A site that mixes oily side chains with charges of both signs poses a chemical problem: a binder must cover the nonpolar surface without leaving buried charges unpaired. Here that site belongs to a bacterial oxidized purine nucleoside triphosphate hydrolase, and the binder is a helical miniprotein of 65 residues. Every structure and binding effect below is computed, not measured.

Target: MNTKTLSLLFLRQGDQILLAMKKRGFGEGRWNGVGGKVEDSETIEQAMVRETQEEIGVTPTSYEKVADIRFDEYFKGEPTIMNVHVFVANKWEGEPTESEEMNPQWFNTTDLPYETMWSDDSYWLPSVLEGKKVSADFKLDENDVITSHTISGVEGF

Starting binder: QLSERFRRRDAAYEILRSQGYPVDRWVIAVLDSSPQPSDEEIEEVFRRLGMSDEQIAENMAKVNQ

Predicted complex (target, then binder):
């Protein structure tokens, strides 16, 4: 069983949330939070901070975990699990800045570009933006199509 | 031409595209972890996608050129 742990962070300021456009590689042209794979030598929070610094040049200083998202998918009968730890930050040092990988932009939380985001985001992100915390499981087929899901509100992490 | 900073990652993706392998979120999570993923990371992807030891060796030679 192949398991990967990832971090994902959204900066939030009032009714605005920061997304970043992926500029290169596979998935180019999608808006997302910032984040990436958690390395063996670091904690999830360390990875979240590092990725945010690398991708948009800011250091989160006040943040909380708001979601756990698990993805199960199969390729040739082999199960793969990705566990995504999602954070929201409302304070940071620095100003969001374009990097070689990402181009950040502010969006109104009621007008998000879900059609150019990963398909699962529209299932859980609205609840998070209303101030809820969620735990979600998605099953994906080999074409990244959601075949089933569960979402539960949680009190905390 | 591949950008030098992203050459290894771009080469790995081109191998997958040209040989008809799917690129899912797991593959992206591994390969996009850096502009220059390690040999071990690229081999992990190739093995997951069902390449034989011979195919992996051949494809890694392309990545490392």
């Amino acid at each position: 069983m192949n398991t990967k742990t990832l971090s994902l962070l959204f900066l939030r300021q009032g009714d605005q949330i920061l997304l970043a456009m992926k500029k290169r590689g596979f998935g180019e042209g999608r808006w997302n939070g910032v984040g990436g794979k958690v390395e063996d030598s670091e904690t999830i929070e360390q990875a979240m901070v590092r990725e945010t610094q690398e991708e948009i040049g800011v250091t989160p200083t006040s943040y909380e975990k708001v979601a756990d998202i698990r993805f199960d998918e199969y390729f040739k009968g082999e199960p793969t699990i990705m566990n995504v730890h999602v954070f929201v930050a409302n304070k940071w040092e620095g100003e969001p800045t374009e990097s070689e990988e990402m181009n950040p932009q502010w969006f109104n939380t009621t007008d998000l570009p879900y059609e150019t985001m990963w398909s699962d985001d529209s299932y859980w992100l609205p609840s998070v933006l209303e101030g809820k915390k969620v735990s979600a499981d998605f099953k994906l087929d080999e074409n990244d199509v959601i075949t089933s899901h569960t979402i539960s509100g949680v009190e905390g992490f | 031409q591949l950008s030098e900073r992203f050459r290894r990652r771009d080469a790995a993706y081109e191998i997958l595209r040209s040989q008809g392998y799917p690129v899912d979120r797991w593959v992206i999570a591994v390969l996009d972890s850096s502009p220059q993923p390690s040999d071990e990371e690229i081999e992990e992807v190739f093995r997951r996608l069902g390449m034989s030891d011979e195919q992996i060796a051949e494809n890694m030679a392309k990545v490392n050129q």

Each mutant carries replacements in the binder and is compared with the parent sequence, the best design so far.

What happens when Val23 goes to Met and Ala29 to Tyr?

Result: The mutant is a poorer predicted binder, with no reliable placement on the target. In the parent, loop residue Val23 touches target Phe26, and Ala29 in helix 2 meets target Leu6. Tyrosine may be too bulky there.

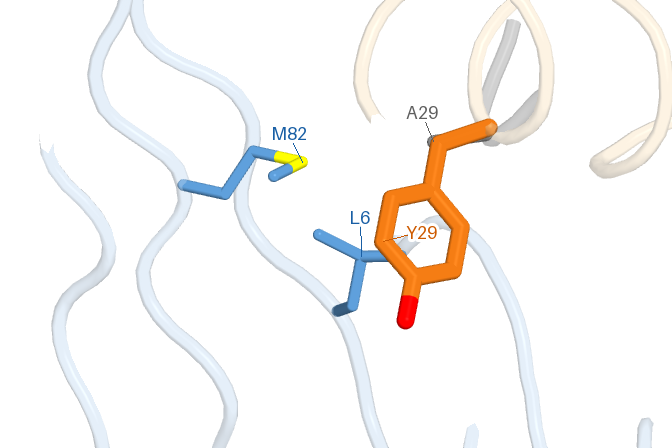
Ala29 to Tyr near target Leu6 and Met82, with the old side chain gray, the new orange and target residues blue. These views use one predicted model apiece and draw its polar contacts as dashes; the discussion ignores those that don't recur across predictions.

How about Arg25 to Lys, Ala29 to Val and Arg48 to Gln?

Result: These replacements are predicted to destabilize the complex greatly, leaving its geometry uncertain. Arg25 in helix 2 normally lies against target Phe71, Met82, Trp118 and Leu140 while pairing with Asp120 and Asp144. Lysine may not bridge both acids. Arg48 in helix 3 also gives up its salt bridge to target Glu73.

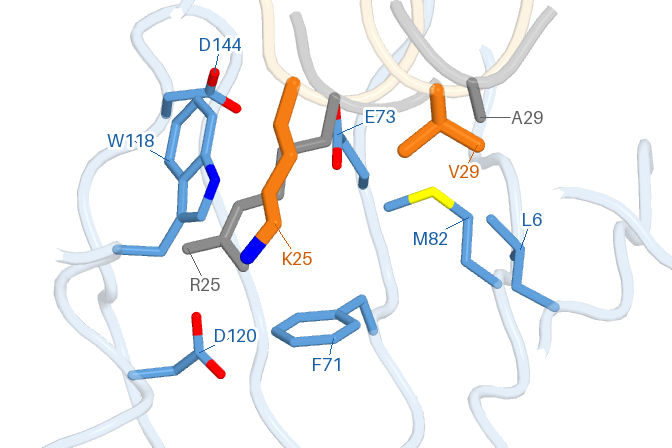
Arg25 to Lys and Ala29 to Val, with target Leu6, Trp118, Asp120 and Asp144.

What follows from Val30 to Ala, Asp32 to Glu and Glu44 to Asp?

Result: The modelled interaction gets much weaker, and no dependable pose emerges. The parent's Val30 and Glu44 both engage target Lys4, while Asp32 pairs with target Lys22. Charges are conserved, so reach or packing may matter.

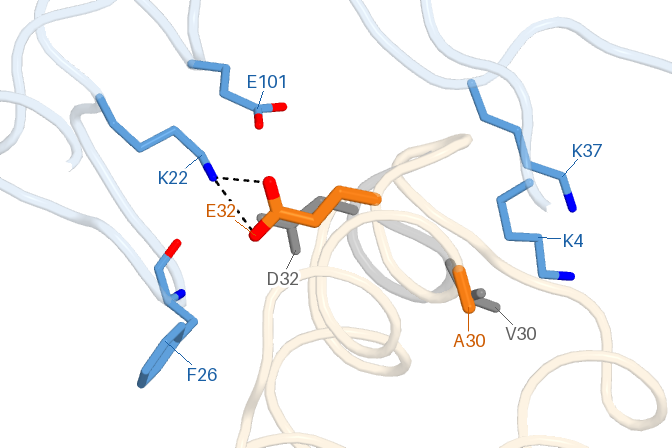
Asp32 to Glu and Val30 to Ala near target Lys4 and Lys22.

Suppose we change Tyr13 to His, Pro22 to Gly and Ile28 to Lys?

Result: We expect a far weaker binder, whose position is unresolved. Tyr13 and Ile28 ordinarily touch target Phe26, Ile28 also meets target Trp118, and Pro22 rests on target Phe75. A charge among these rings and a looser loop could both be costly.

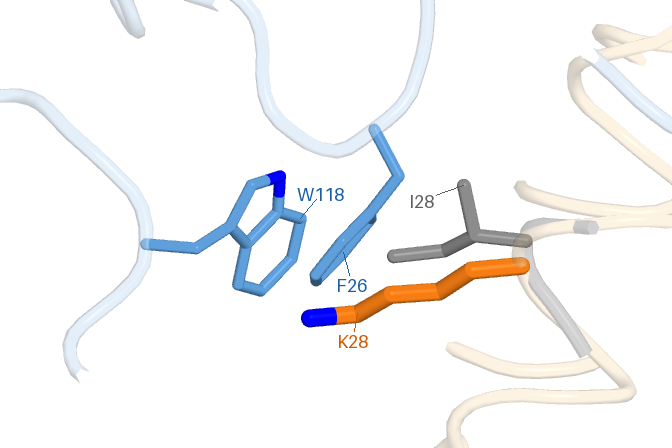
Ile28 to Lys, overlaid on the parent's pose, beside target Phe26 and Trp118.

What of Phe6 to Met, Pro22 to Met and Glu44 to Phe?

Result: This is a much poorer predicted binder, without a trustworthy pose. It gives up the helix 1 ring lying against target Arg24, Glu100 and Glu101, the loop proline, and the acid facing target Lys4. Any could contribute.

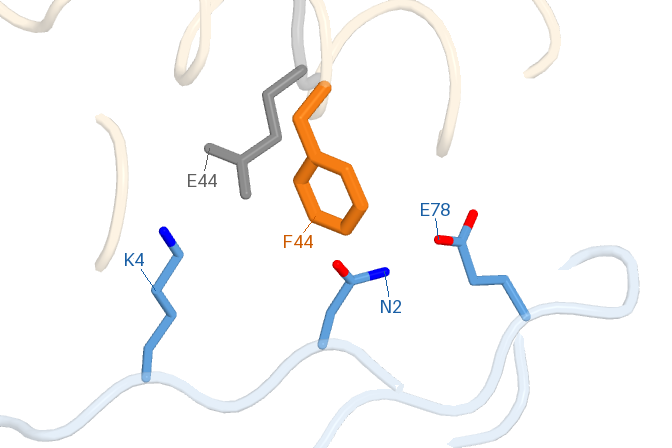
Glu44 to Phe near target Asn2, Lys4 and Glu78.

And Arg25 to Tyr with Ala29 to Ser?

Result: The pair is predicted to destabilize the complex severely, and its arrangement cannot be settled. Tyrosine cannot reproduce arginine's salt bridges to target Asp120 and Asp144, and serine brings a hydroxyl toward nonpolar target Leu6.

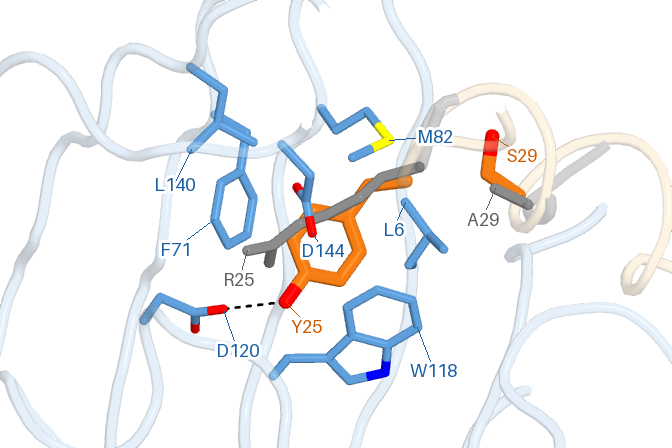
Arg25 to Tyr and Ala29 to Ser, with target Leu6, Asp120 and Asp144.

How does helix 3 respond to Glu41 to Gln and Glu44 to Asp?

Result: The modelled interaction weakens sharply, with no convincing pose. These glutamates pair with target Lys37 and Lys4, respectively. Neutralizing one and shortening the other probably outweighs any relief of repulsion from target Glu39.

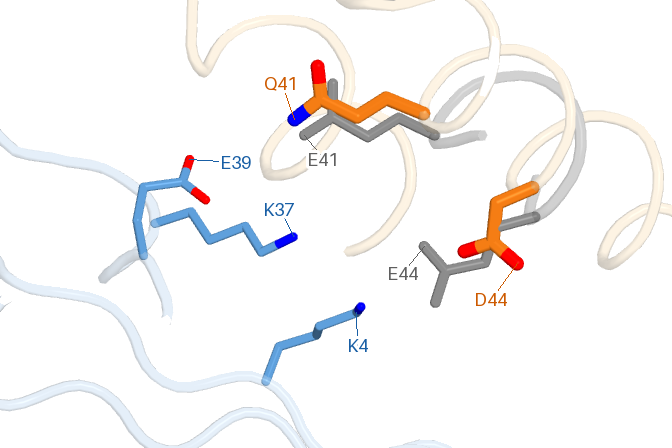
Glu41 to Gln and Glu44 to Asp near target Lys4, Lys37 and Glu39.

What do Trp26 to Phe and Arg48 to Val do?

Result: They are predicted to stabilize the complex greatly, and this mutant becomes the parent. Binder Phe26 keeps tryptophan's contacts with target Asn2, Lys4, Thr80 and Met82. Val48 loses the Glu73 salt bridge but nestles against target Asn2, Glu78 and Thr80, forming backbone hydrogen bonds with Gly77 and Glu78. Binder Asp24 now pairs with target Lys76. Smaller side chains may allow closer seating, though neither replacement is tested alone.

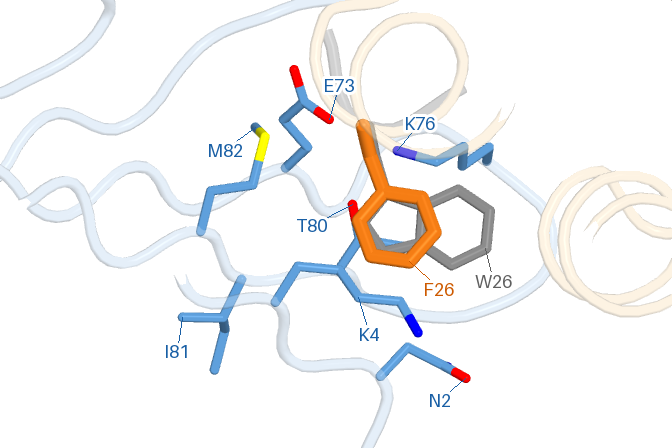
Trp26 to Phe among target Asn2, Lys4, Thr80 and Met82.

Where do Phe6 to Tyr, Val23 to Ile and Asp24 to Asn take us?

Result: Predicted binding is about unchanged, so the parent stays. Tyr6 adds hydrogen bonds to target Glu100 and Glu101, and Ile23 still touches target Phe26. Asn24 removes repulsion from target Glu73 but forfeits the Lys76 salt bridge, perhaps an even trade.

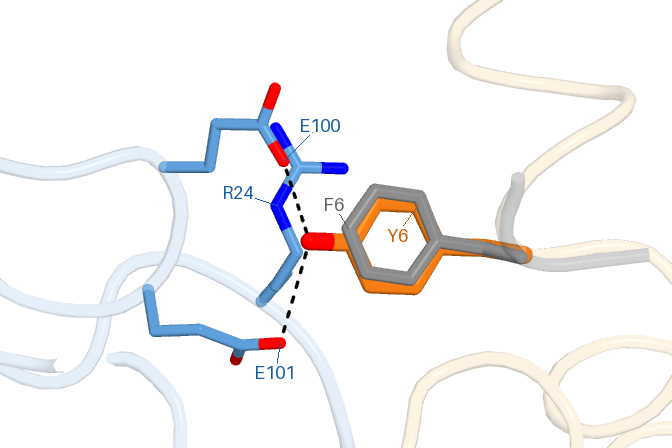
Phe6 to Tyr beside target Arg24, Glu100 and Glu101.

What about Val23 to Ile with Ile28 to Trp?

Result: The mutant is expected to be a much weaker binder and lacks a credible pose. Since Ile23 was just tolerated, suspicion falls on tryptophan, which may crowd the space isoleucine fills against target Phe26 and Trp118.

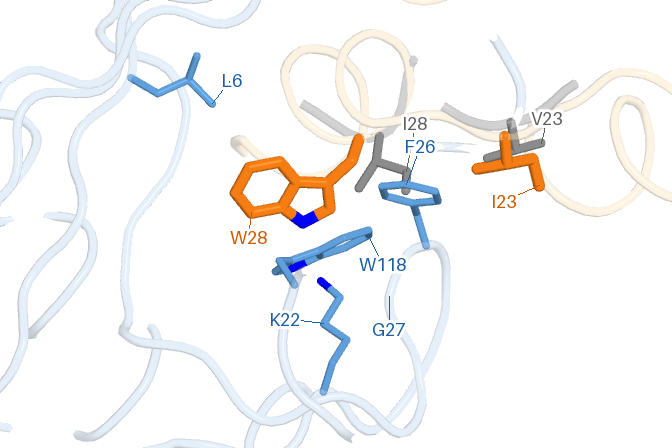
Ile28 to Trp and Val23 to Ile near target Phe26 and Trp118.

Now what if Phe26 goes to Lys, Val30 to Ala and Asp32 to Glu?

Result: The modelled interaction becomes far weaker, its geometry undetermined. A positive charge replaces the ring beside target Lys4 and Met82, plausibly a mismatch. However, the other two replacements also appeared in an earlier much poorer mutant.

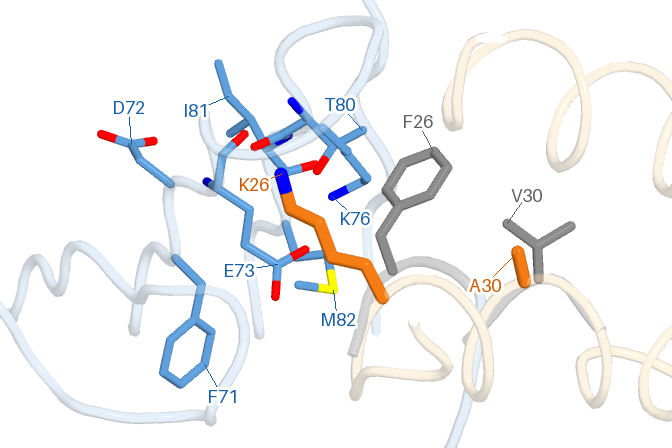
Phe26 to Lys, overlaid on the parent's pose, near target Glu73, Thr80 and Met82.

How do Val23 to Ile and Asp24 to Asn fare by themselves?

Result: This is an essentially equal predicted binder, and the parent is retained. Ile23 keeps its contact with target Phe26, while Asn24 trades the salt bridge to target Lys76 for a hydrogen bond to Glu73. The similar outcome with Tyr6 present suggests its hydroxyl adds little.

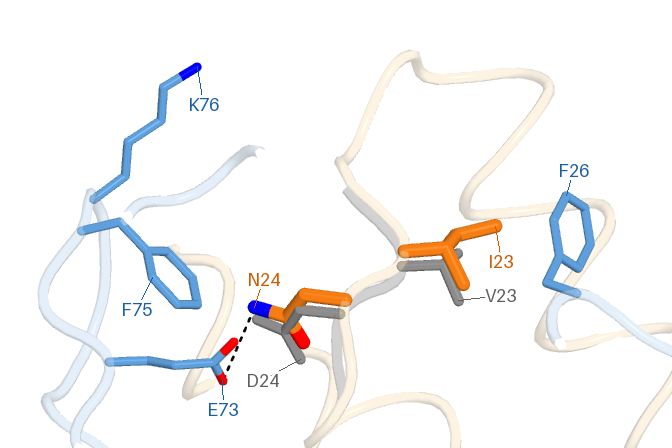
Asp24 to Asn and Val23 to Ile, with target Phe26, Glu73 and Lys76.

What comes of Asp24 to Arg, Phe26 to Trp and Val48 to Lys?

Result: Together they are predicted to destabilize the complex substantially. Binder Arg24 gains a salt bridge to target Glu73, but Trp26 shifts away from target Asn2, Lys4 and Met82, and Lys48 loses the backbone bonds to target Gly77 and Glu78. The new ion pair apparently cannot compensate.

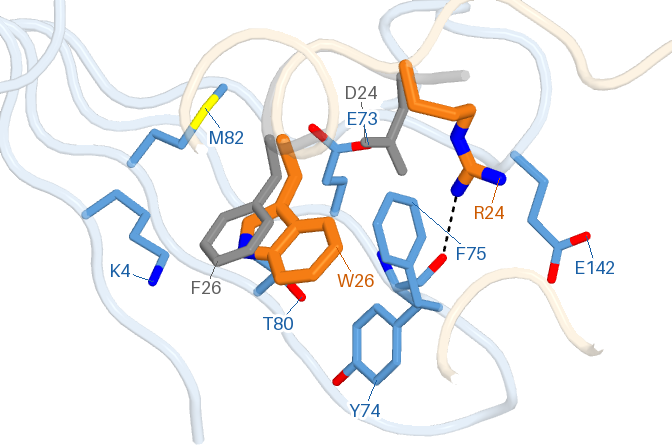
Phe26 to Trp and Asp24 to Arg, with target Lys4, Glu73, Phe75 and Met82.

What should we expect from Phe6 to Tyr, Asp24 to Asn and Ala29 to Val?

Result: The modelled interaction gets stronger, giving a new parent. Alanine touched only target Leu6, whereas Val29 also reaches Lys4, Lys37 and Met82. Tyr6 hydrogen-bonds to target Glu101, and Asn24 to target Glu73. Those two were neutral alongside Ile23, so fuller packing by Val29 is the likeliest explanation, and its earlier poor showing may reflect its companions.

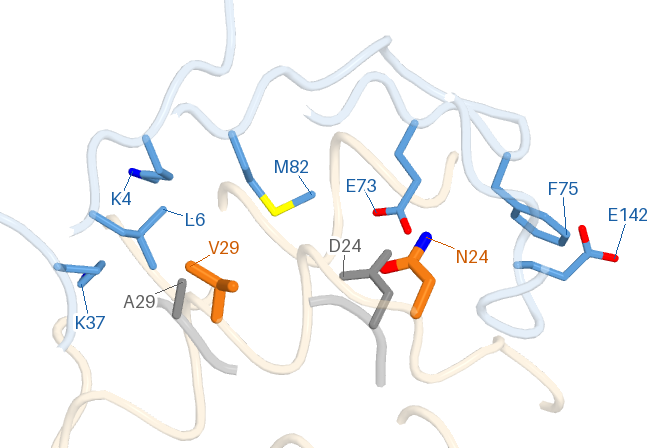
Asp24 to Asn and Ala29 to Val, with target Lys4, Leu6, Lys37, Glu73 and Met82.

How does the complex take Phe26 to Arg and Gly50 to Ala?

Result: A far weaker binder is expected. Arg26 hydrogen-bonds to target Thr80 but abandons Asn2, Lys4 and Met82, while Ala50, in a loop, settles against target Lys76. Losing the ring's packing probably dominates.

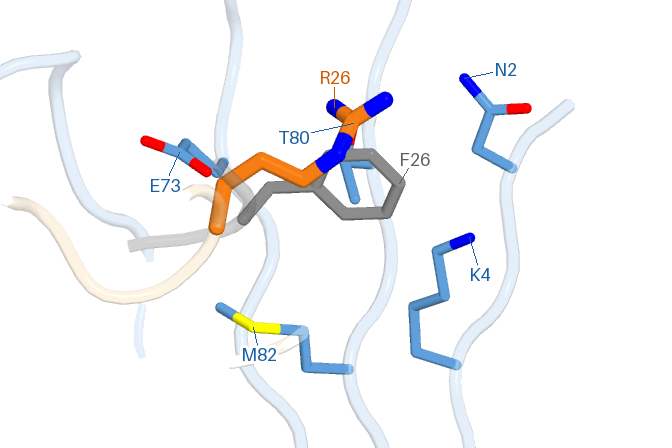
Phe26 to Arg near target Asn2, Lys4, Thr80 and Met82.

What happens with Val23 to Ile, Phe26 to Trp and Val48 to Tyr?

Result: The mutant is a poorer predicted binder. Ile23 and Trp26 preserve their predecessors' contacts, but Tyr48 leans on target Phe75 and Thr80 without the backbone bonds to Gly77 and Glu78. Binder Ile28 also loses target Trp118. Added bulk may disturb the seating.

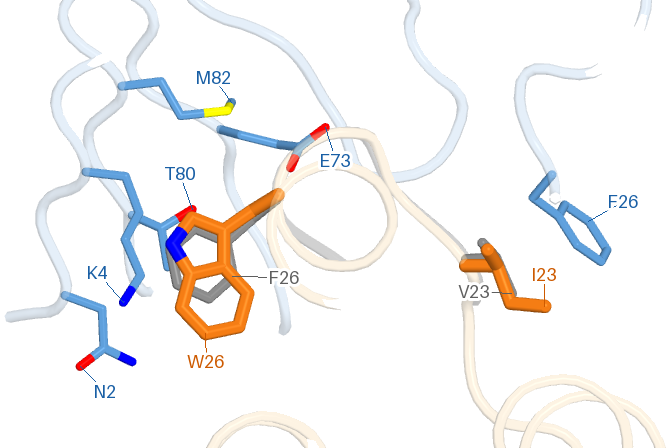
Phe26 to Trp and Val23 to Ile, with target Lys4, Phe26, Thr80 and Met82.

The best design therefore carries Phe6 to Tyr, Asp24 to Asn, Trp26 to Phe, Ala29 to Val and Arg48 to Val. It is a far better predicted binder than the start, with a confidently modelled interface.

Final binder: QLSERYRRRDAAYEILRSQGYPVNRFVIVVLDSSPQPSDEEIEEVFRVLGMSDEQIAENMAKVNQ

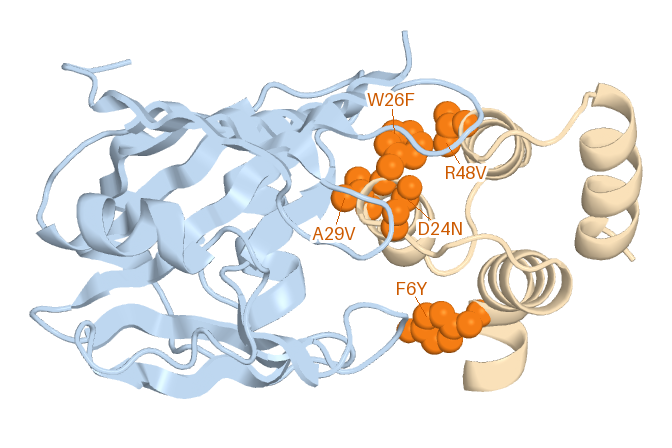
The final complex, with the target pale blue, the binder pale orange and side chains that differ from the start as orange spheres.

So what does this target want? Because replacements came in groups, the lessons are inferences. The predictions favor a closely fitted helix 2: Arg25 pairing with target Asp120 and Asp144, Phe26 against target Met82 and Thr80, Ile28 against target Phe26 and Trp118, and Val29 over target Leu6. They favor compact Val48, whose backbone bonds to target Gly77 and Glu78, and keeping Glu41 and Glu44 opposite target Lys37 and Lys4. Binder position 6 accepts Phe or Tyr, 23 accepts Val or Ile, and 24 accepts Asp or Asn. They argue against positive charge at 26 or 28, large rings at 28, 29 or 48, and replacing Arg25 or the acids that meet the target's lysines, even conservatively.